# Minibinder variants against 7,8-dihydroneopterin aldolase

The target was 7,8-dihydroneopterin aldolase from Prevotellaceae.

Target sequence: MQLQQSFIHLKDIHLKGYHGVLPQEKIVGNDYIINISIAIDLSKAIESDNLNDTISYAEVFDIVQNTMQIKCDLIEKVAGNIAKELFKAFENINELKISITKQNPPMGADCSGASVELHLINDKMQEESI

Starting binder sequence: GEEERLKRVAEAYLAREGITAMQFMRRHLVGGEADLDALTDEQILAMLGILIDYGEQYEEWHRRFVSEEVVPEILAVLAEKRRRQ

In silico complex, binder last:
């Protein structure tokens, strides 16, 4: 049995944030839904049952929560900040997929959310690997 | 009642100063934060009216959050400032 790919998912993280280009958004805030997929080699963890061979999703959540408290104009910037902090904290992450949705955005349109999605590779692990 | 009065205070202030609500908010926020101690009482009341008007323009949860959380918090800060004077 050979592990080909493995992922850790944090699904539908609900957090309040104060991002937006409207100054009022920085005071009133909005509700956000964040989805994270972490491509990471879990070959050791599936055999060892050792927390040191994987990533704690509680630590991932703490990073997301703390990063969301830094006010940005763009949710693209928020997503980029989360990605940078995750790659910094966990050097063995191969790829990240991050989705951030601002629910009920204050844009005068009747829509349930505005979202950005990033697919990122770890530059430090982008090598010829065989 | 009180929220309609605050909106009228904000409208009068902005008209007198010749600025928009957006210009007021951008002028008095630093890094997305308002230094309420640096604002005059009139500016704090104007800011409250602007935020109430903003909350009413969009979704019901915006209006409720402004009325139930933001306005009471800022009014408490204003009351503390007045007590120290």
């Amino acid at each position: 049995m050979q592990l080909q790919q493995s992922f850790i998912h944090l699904k539908d993280i609900h957090l309040k944030g104060y991002h937006g280009v409207l100054p009022q958004e920085k005071i009133v805030g909005n509700d956000y839904i964040i989805n994270i997929s972490i491509a990471i080699d879990l070959s050791k963890a599936i055999e060892s049952d050792n927390l040191n061979d994987t990533i704690s999703y509680a630590e991932v959540f703490d990073i997301v929560q703390n990063t969301m408290q830094i006010k940005c104009d763009l949710i693209e910037k928020v997503a980029g900040n989360i990605a940078k902090e995750l790659f910094k904290a966990f050097e063995n992450i191969n790829e990240l997929k991050i989705s951030i949705t601002k629910q009920n955005p204050p844009m005068g349109a009747d829509c349930s959310g505005a979202s950005v999605e990033l697919h990122l590779i770890n530059d430090k692990m982008q090598e010829e690997s065989i | 009642g009180e929220e309609e009065r605050l909106k009228r205070v904000a409208e009068a202030y902005l008209a007198r100063e010749g600025i928009t609500a957006m210009q007021f908010m951008r002028r008095h926020l630093v890094g997305g934060e308002a230094d309420l101690d640096a604002l005059t009482d009139e500016q704090i009341l104007a800011m409250l009216g602007i935020l109430i008007d903003y909350g009413e323009q969009y979704e019901e949860w915006h209006r409720r959050f402004v009325s139930e959380e933001v306005v009471p918090e800022i009014l408490a800060v204003l009351a503390e400032k007045r007590r120290r004077q």

All structures and outcomes described here were predicted rather than measured, and real binding may differ.

## Tyr58 to Leu

Swapping binder Tyr58 to Leu weakened predicted binding relative to the template, meaning the best design so far, here the starting sequence. The tyrosine sat in a loop and rested against target Pro106. The mutant could not be placed reliably on the target, so its contacts were unknown, but leucine may have been a poor substitute for a flat ring lying on proline.

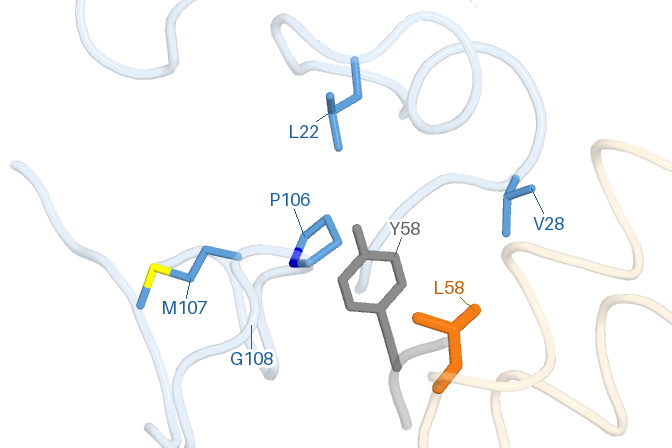
Tyr58 to Leu overlaid on the template's pose, with the old side chain gray, the new one orange, and target residues including Pro106 and Met107 blue. These views use one predicted model apiece and draw its polar contacts as dashes; some don't hold up in repeat predictions, and the text doesn't count them.

## Val70 to Ala

The Val70 to Ala mutant's predicted affinity was lower than the template's. Val70, in the binder's fourth helix, only grazed target Ile27, and no dependable complex emerged with alanine. So slight a contact did not readily explain the loss, and valine was kept.

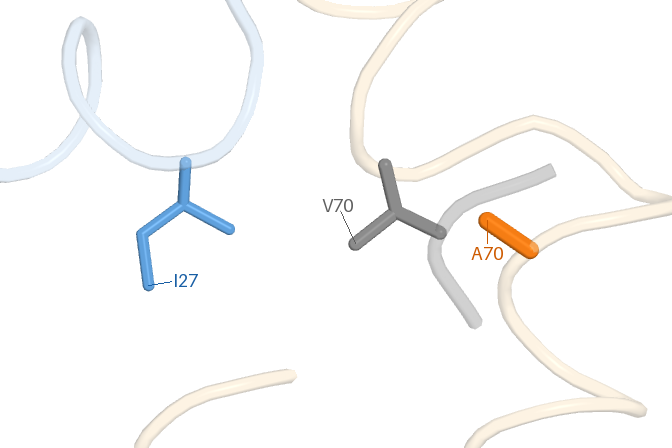
Val70 to Ala on the template's pose, beside target Ile27.

## Leu29 to Met

As far as modelled binding went, Leu29 to Met was detrimental. This binder loop residue had nestled against target Pro23 and Ile27, a nonpolar patch on a helix. The mutant's placement was uncertain. Methionine is also hydrophobic, but its longer, more flexible chain may have fitted the patch less well than a compact, branched one.

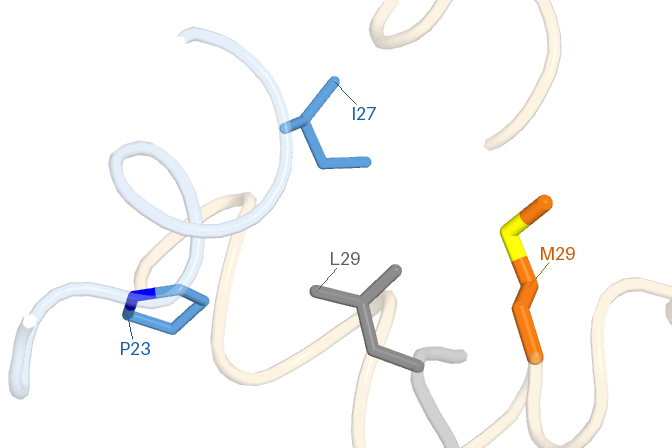
Leu29 to Met on the template's pose, with target Pro23 and Ile27.

## Tyr58 to Trp

As a result of swapping Tyr58 to Trp, predicted affinity was lost. Tryptophan preserved an aromatic ring where the binder loop met target Pro106, yet gave no trustworthy binding arrangement. Aromatic character alone was apparently not enough, and the larger ring may have been hard to accommodate.

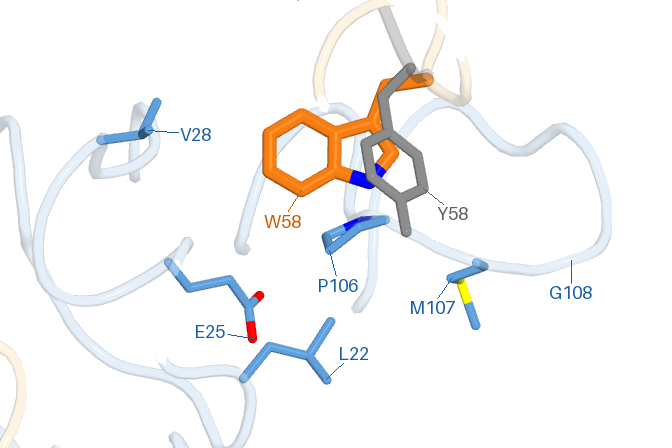
Tyr58 to Trp, with target residues including Val28, Pro106 and Met107.

## Leu51 to Phe, Tyr54 to Pro and Trp61 to Tyr

For the mutant combining Leu51 to Phe, Tyr54 to Pro and Trp61 to Tyr, the prediction was weaker binding than the template's. In the binder's third helix, Leu51 had touched target Gln24 and Ile27, while Tyr54 spanned target Gln24, Val28 and Pro106. Trp61, in the fourth helix, had lain against target Asn30 and Asn104.

The new contacts could not be established. Proline lacks the backbone hydrogen that a helix needs, which made it a plausible culprit, but the swaps were not separated.

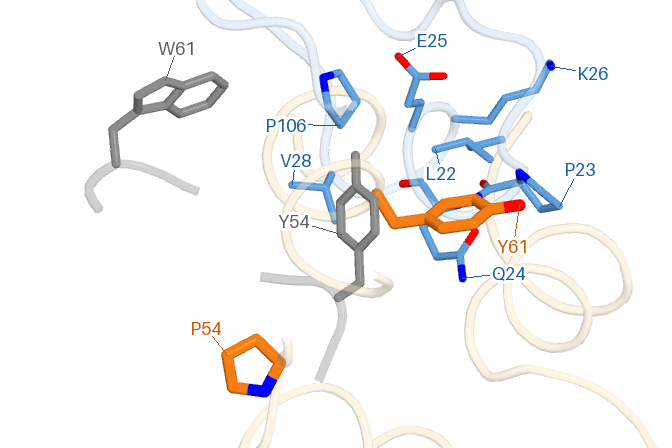
Trp61 to Tyr and Tyr54 to Pro on the template's pose, with target residues including Gln24, Val28 and Pro106.

## Tyr54 to Ser

The Tyr54 to Ser mutant's computed affinity fell below that of the template. The binder's tyrosine had bridged Gln24 and Val28 on the target helix and Pro106 on a target loop. Serine was probably too short to cover that span, although no reliable complex was available to confirm it.

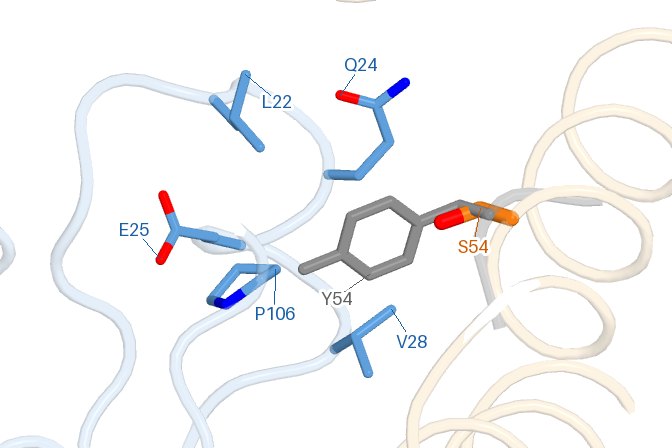
Tyr54 to Ser on the template's pose, near target Gln24, Val28 and Pro106.

## Val70 to Ile

For predicted binding, Val70 to Ile was harmful. The swap added a carbon where the binder only brushed target Ile27, and it left the docking uncertain. With both alanine and isoleucine faring worse, valine's size may have mattered to the binder's own packing; the target contacts offered no clear explanation.

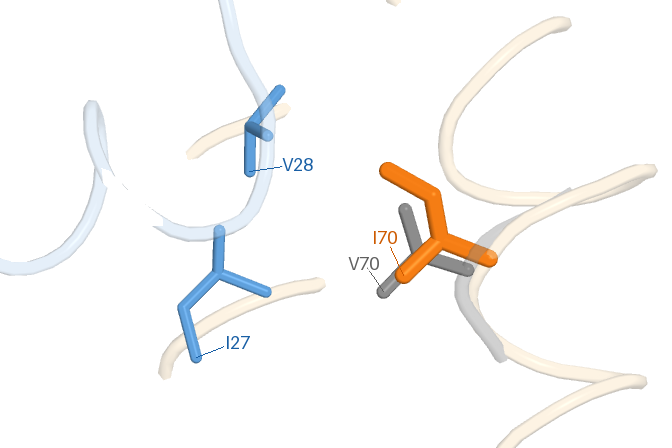
Val70 to Ile on the template's pose, with target Ile27 and Val28.

## His62 to Phe

Swapping His62 to Phe cost the binder predicted affinity. From the fourth helix, the histidine had hydrogen-bonded to target Asn30 and leaned on target Asn104. The mutant had no well-defined bound position. Phenylalanine has no ring nitrogens to make that bond, so it likely suited these polar amides less well.

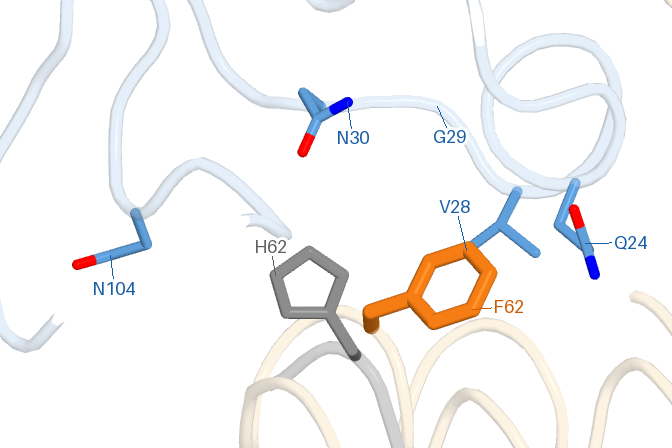
His62 to Phe on the template's pose, near target Asn30 and Asn104.

## Gly32 to Trp

With Gly32 to Trp, binding was predicted to weaken relative to the template. This binder loop glycine had made a hydrogen bond through its backbone to target Lys71. Glycine permits backbone angles that other residues resist, so tryptophan may have distorted the loop or crowded the target. Where the large ring would sit remained unresolved.

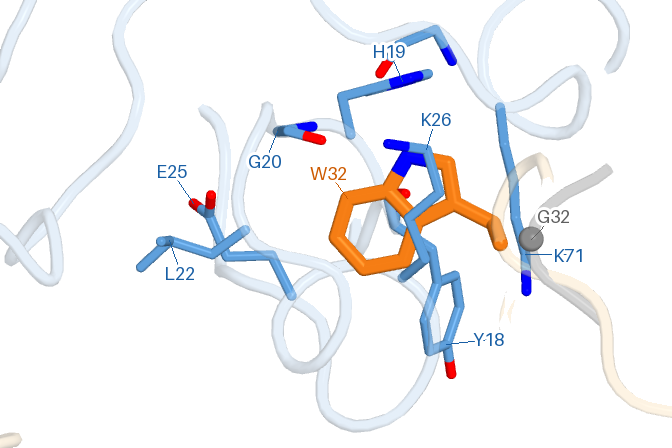
Gly32 to Trp on the template's pose, with target residues including Tyr18, Lys26 and Lys71.

## Leu29 to Lys, Leu51 to Ser and Tyr58 to Met

The mutant carrying Leu29 to Lys, Leu51 to Ser and Tyr58 to Met had lower expected affinity than the template. Between them, the binder's two leucines had covered target Pro23, Gln24 and Ile27, and its tyrosine had met target Pro106. No convincing complex was obtained. Putting charged and small polar residues against a largely nonpolar patch plausibly hurt, but no single swap could be blamed.

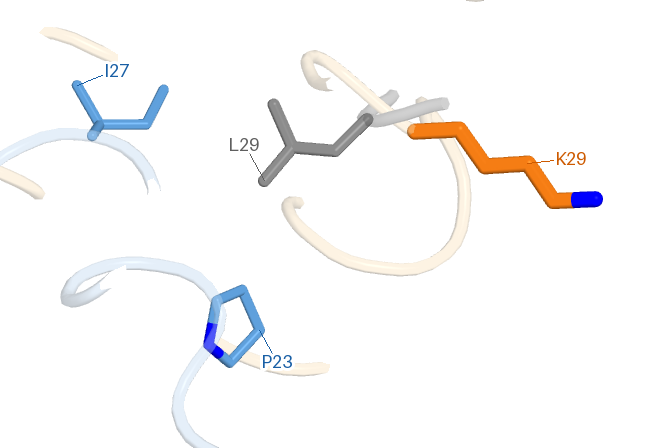
Leu29 to Lys on the template's pose, with target Pro23 and Ile27.

## Arg26 to Leu

In terms of computed binding, Arg26 to Leu was detrimental. From the binder's second helix, the arginine had hydrogen-bonded to the backbone of target Val21 and lain along target Pro23. Leucine's shorter side chain could not supply that bond, a likely reason for the decline, though the mutant's own contacts were undetermined.

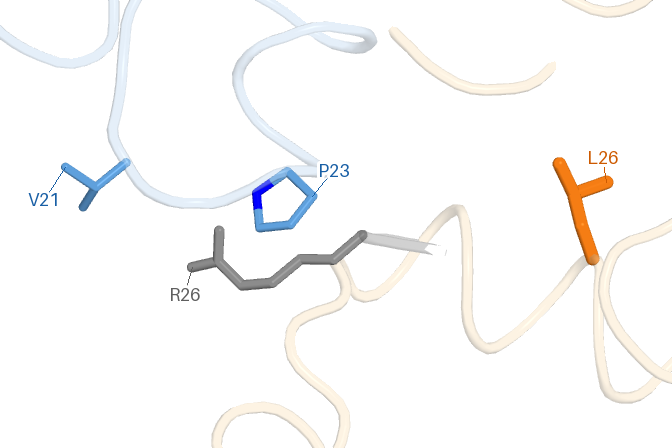
Arg26 to Leu on the template's pose, with target Val21 and Pro23.

## Gly32 to Tyr, Glu33 to Asp and Ile50 to Leu

As a result of Gly32 to Tyr, Glu33 to Asp and Ile50 to Leu together, modelled affinity dropped. The binder loop had held target Lys71 through the Gly32 backbone and a Glu33 salt bridge, while Ile50, in the third helix, scarcely reached target Gln24. The mutant could not be positioned with confidence. Losing the glycine and shortening the acid may both have loosened the hold on the lysine. The starting sequence remained the template.

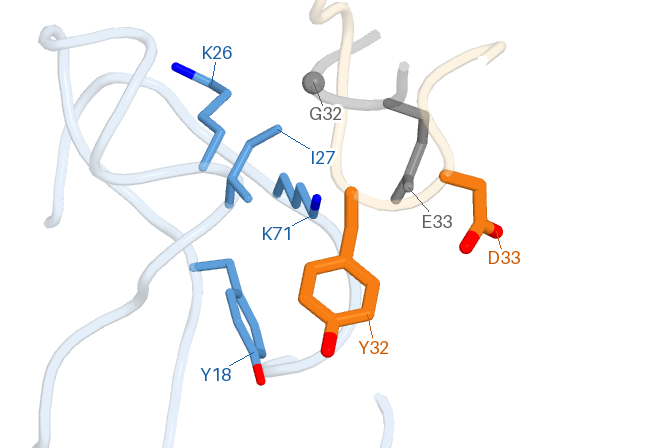
Gly32 to Tyr and Glu33 to Asp on the template's pose, with target Tyr18, Lys26, Ile27 and Lys71.

## Glu59 to His

For Glu59 to His, the prediction was greatly improved binding relative to the template. The glutamate, in a binder loop, had rested on target Asn104 with its negative charge close to that of target Asp110. Histidine kept the Asn104 contact and is mostly uncharged at neutral pH, so relief of that repulsion was the likeliest explanation.

Contacts also appeared elsewhere: binder Met25 met target Gln24, binder Tyr58 met target Met107, and binder Trp61 met target Lys16. This mutant became the template.

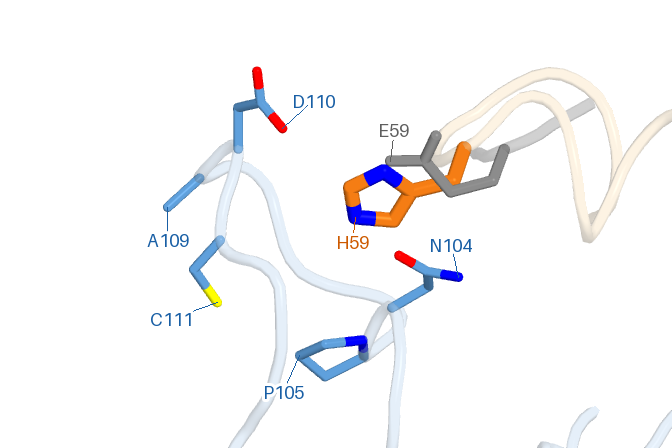
Glu59 to His, with target residues including Asn104 and Asp110.

## Phe65 to Arg

The Phe65 to Arg mutant's predicted affinity was higher than that of the His59 template. In the binder's fourth helix, phenylalanine had pressed against target Lys16 and Val28. Arginine preserved that packing and added hydrogen bonds to target Tyr18 and the backbone of target Val28.

Those bonds seemingly outweighed the drawbacks: the new positive charge lay near target Lys16, and binder Trp61 lost touch with that lysine. Arg65 was carried forward with His59.

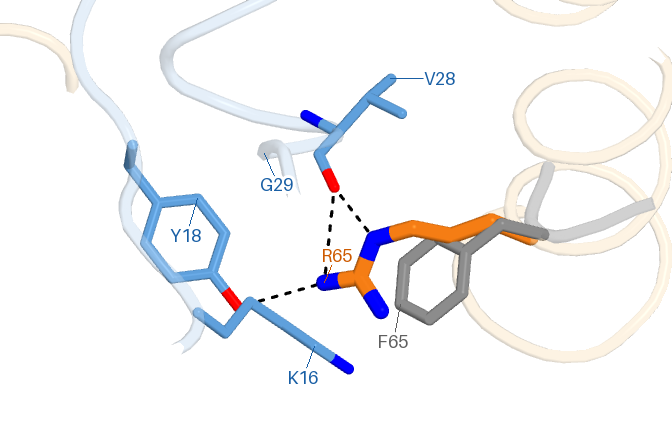
Phe65 to Arg, with target Lys16, Tyr18, Val28 and Gly29.

## Met25 to Glu, Leu51 to Phe and Val70 to Leu

As far as predicted binding went, combining Met25 to Glu, Leu51 to Phe and Val70 to Leu was severely detrimental. All three binder positions had faced the target helix. Met25 had covered target Pro23 and Gln24, Leu51 had met target Gln24 and Ile27, and Val70 had skimmed target Ile27 and Val28.

No credible bound structure resulted. A charge beside the proline or extra bulk against the helix could have been responsible, but their shares were unknown. None of these swaps was kept.

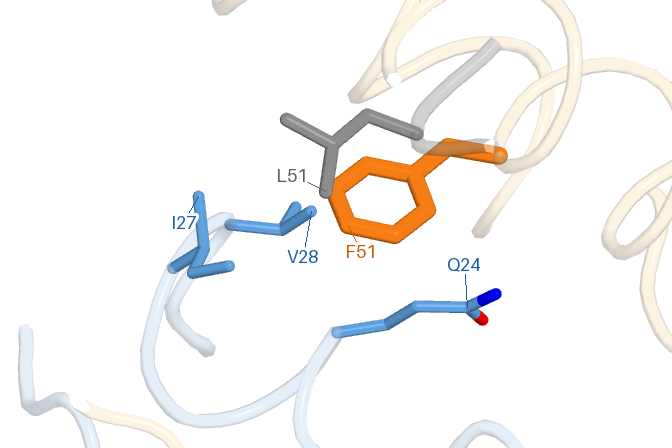
Leu51 to Phe, with target Gln24, Ile27 and Val28.

## Leu29 to Val, Tyr58 to Asn and Ile74 to Phe

As a result of Leu29 to Val, Tyr58 to Asn and Ile74 to Phe, predicted affinity was gained over the template. Binder Val29, still branched and nonpolar, retained the contacts with target Pro23 and Ile27. Binder Asn58 stayed against target Pro106 but no longer reached Met107. In the binder's fourth helix, Ile74 had made no consistent contact, whereas Phe74 extended to target Ile27.

Elsewhere, binder Leu51 parted from target Ile27. Binder Trp61 regained target Lys16 but lost a hydrogen bond to target Asp31, and binder His62 lost one to the backbone of target Asn104. The new ring on a nonpolar side chain may have offset these losses, but the gain could be credited only to the set. All three swaps were kept.

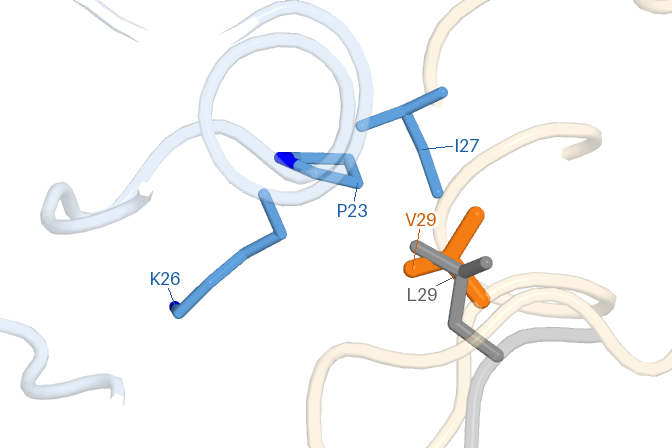
Leu29 to Val, with target Pro23, Lys26 and Ile27.

## The final design and what the target favored

The best design overall carried Leu29 to Val, Tyr58 to Asn, Glu59 to His, Phe65 to Arg and Ile74 to Phe. It was predicted to bind far better than the starting sequence, and its interface was modelled with confidence.

Final binder sequence: GEEERLKRVAEAYLAREGITAMQFMRRHVVGGEADLDALTDEQILAMLGILIDYGEQNHEWHRRRVSEEVVPEFLAVLAEKRRRQ

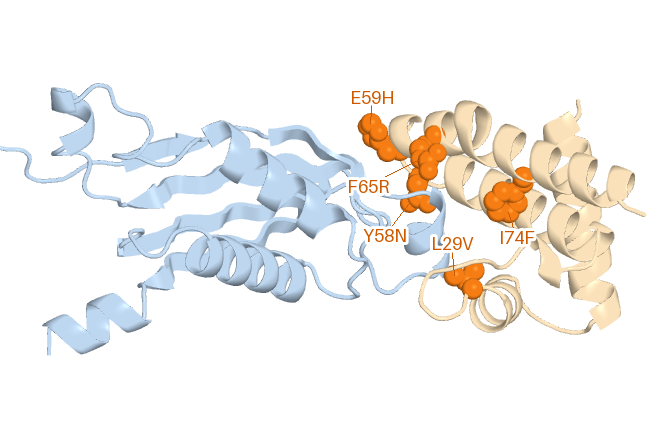
The whole final complex, with the target pale blue, the binder pale orange and the side chains that differ from the start as orange spheres.

The predictions favored largely nonpolar cover for the target helix from Pro23 to Val28, supplied by binder Met22, Met25, Val29, Leu51, Tyr54, Val66 and Phe74. Binder position 29 did best with a branched hydrophobic residue, position 54 with tyrosine and position 70 with valine. Position 58 followed no simple rule: tyrosine beat leucine and tryptophan, yet asparagine was accepted alongside other swaps.

Around that patch, they favored polar partners: binder Arg26 for the target Val21 backbone, binder Gly32 and Glu33 for target Lys71, binder His62 for target Asn30, and binder Arg65 for target Tyr18 and the Val28 backbone. In the final complex, binder Trp61 also lay across target Lys16 and Gly29 to Asp31, and binder Glu69 formed a salt bridge with that lysine.

Above all, the predictions favored histidine over an acid at binder position 59, near target Asp110. They argued against replacing the binder's hydrogen-bonding Arg26 or His62 with nonpolar residues, adding bulk at Gly32 or shrinking Tyr54. Less certainly, since the evidence came from combined swaps, they also disfavored proline in the binder's third helix and charges at its positions 25 and 29.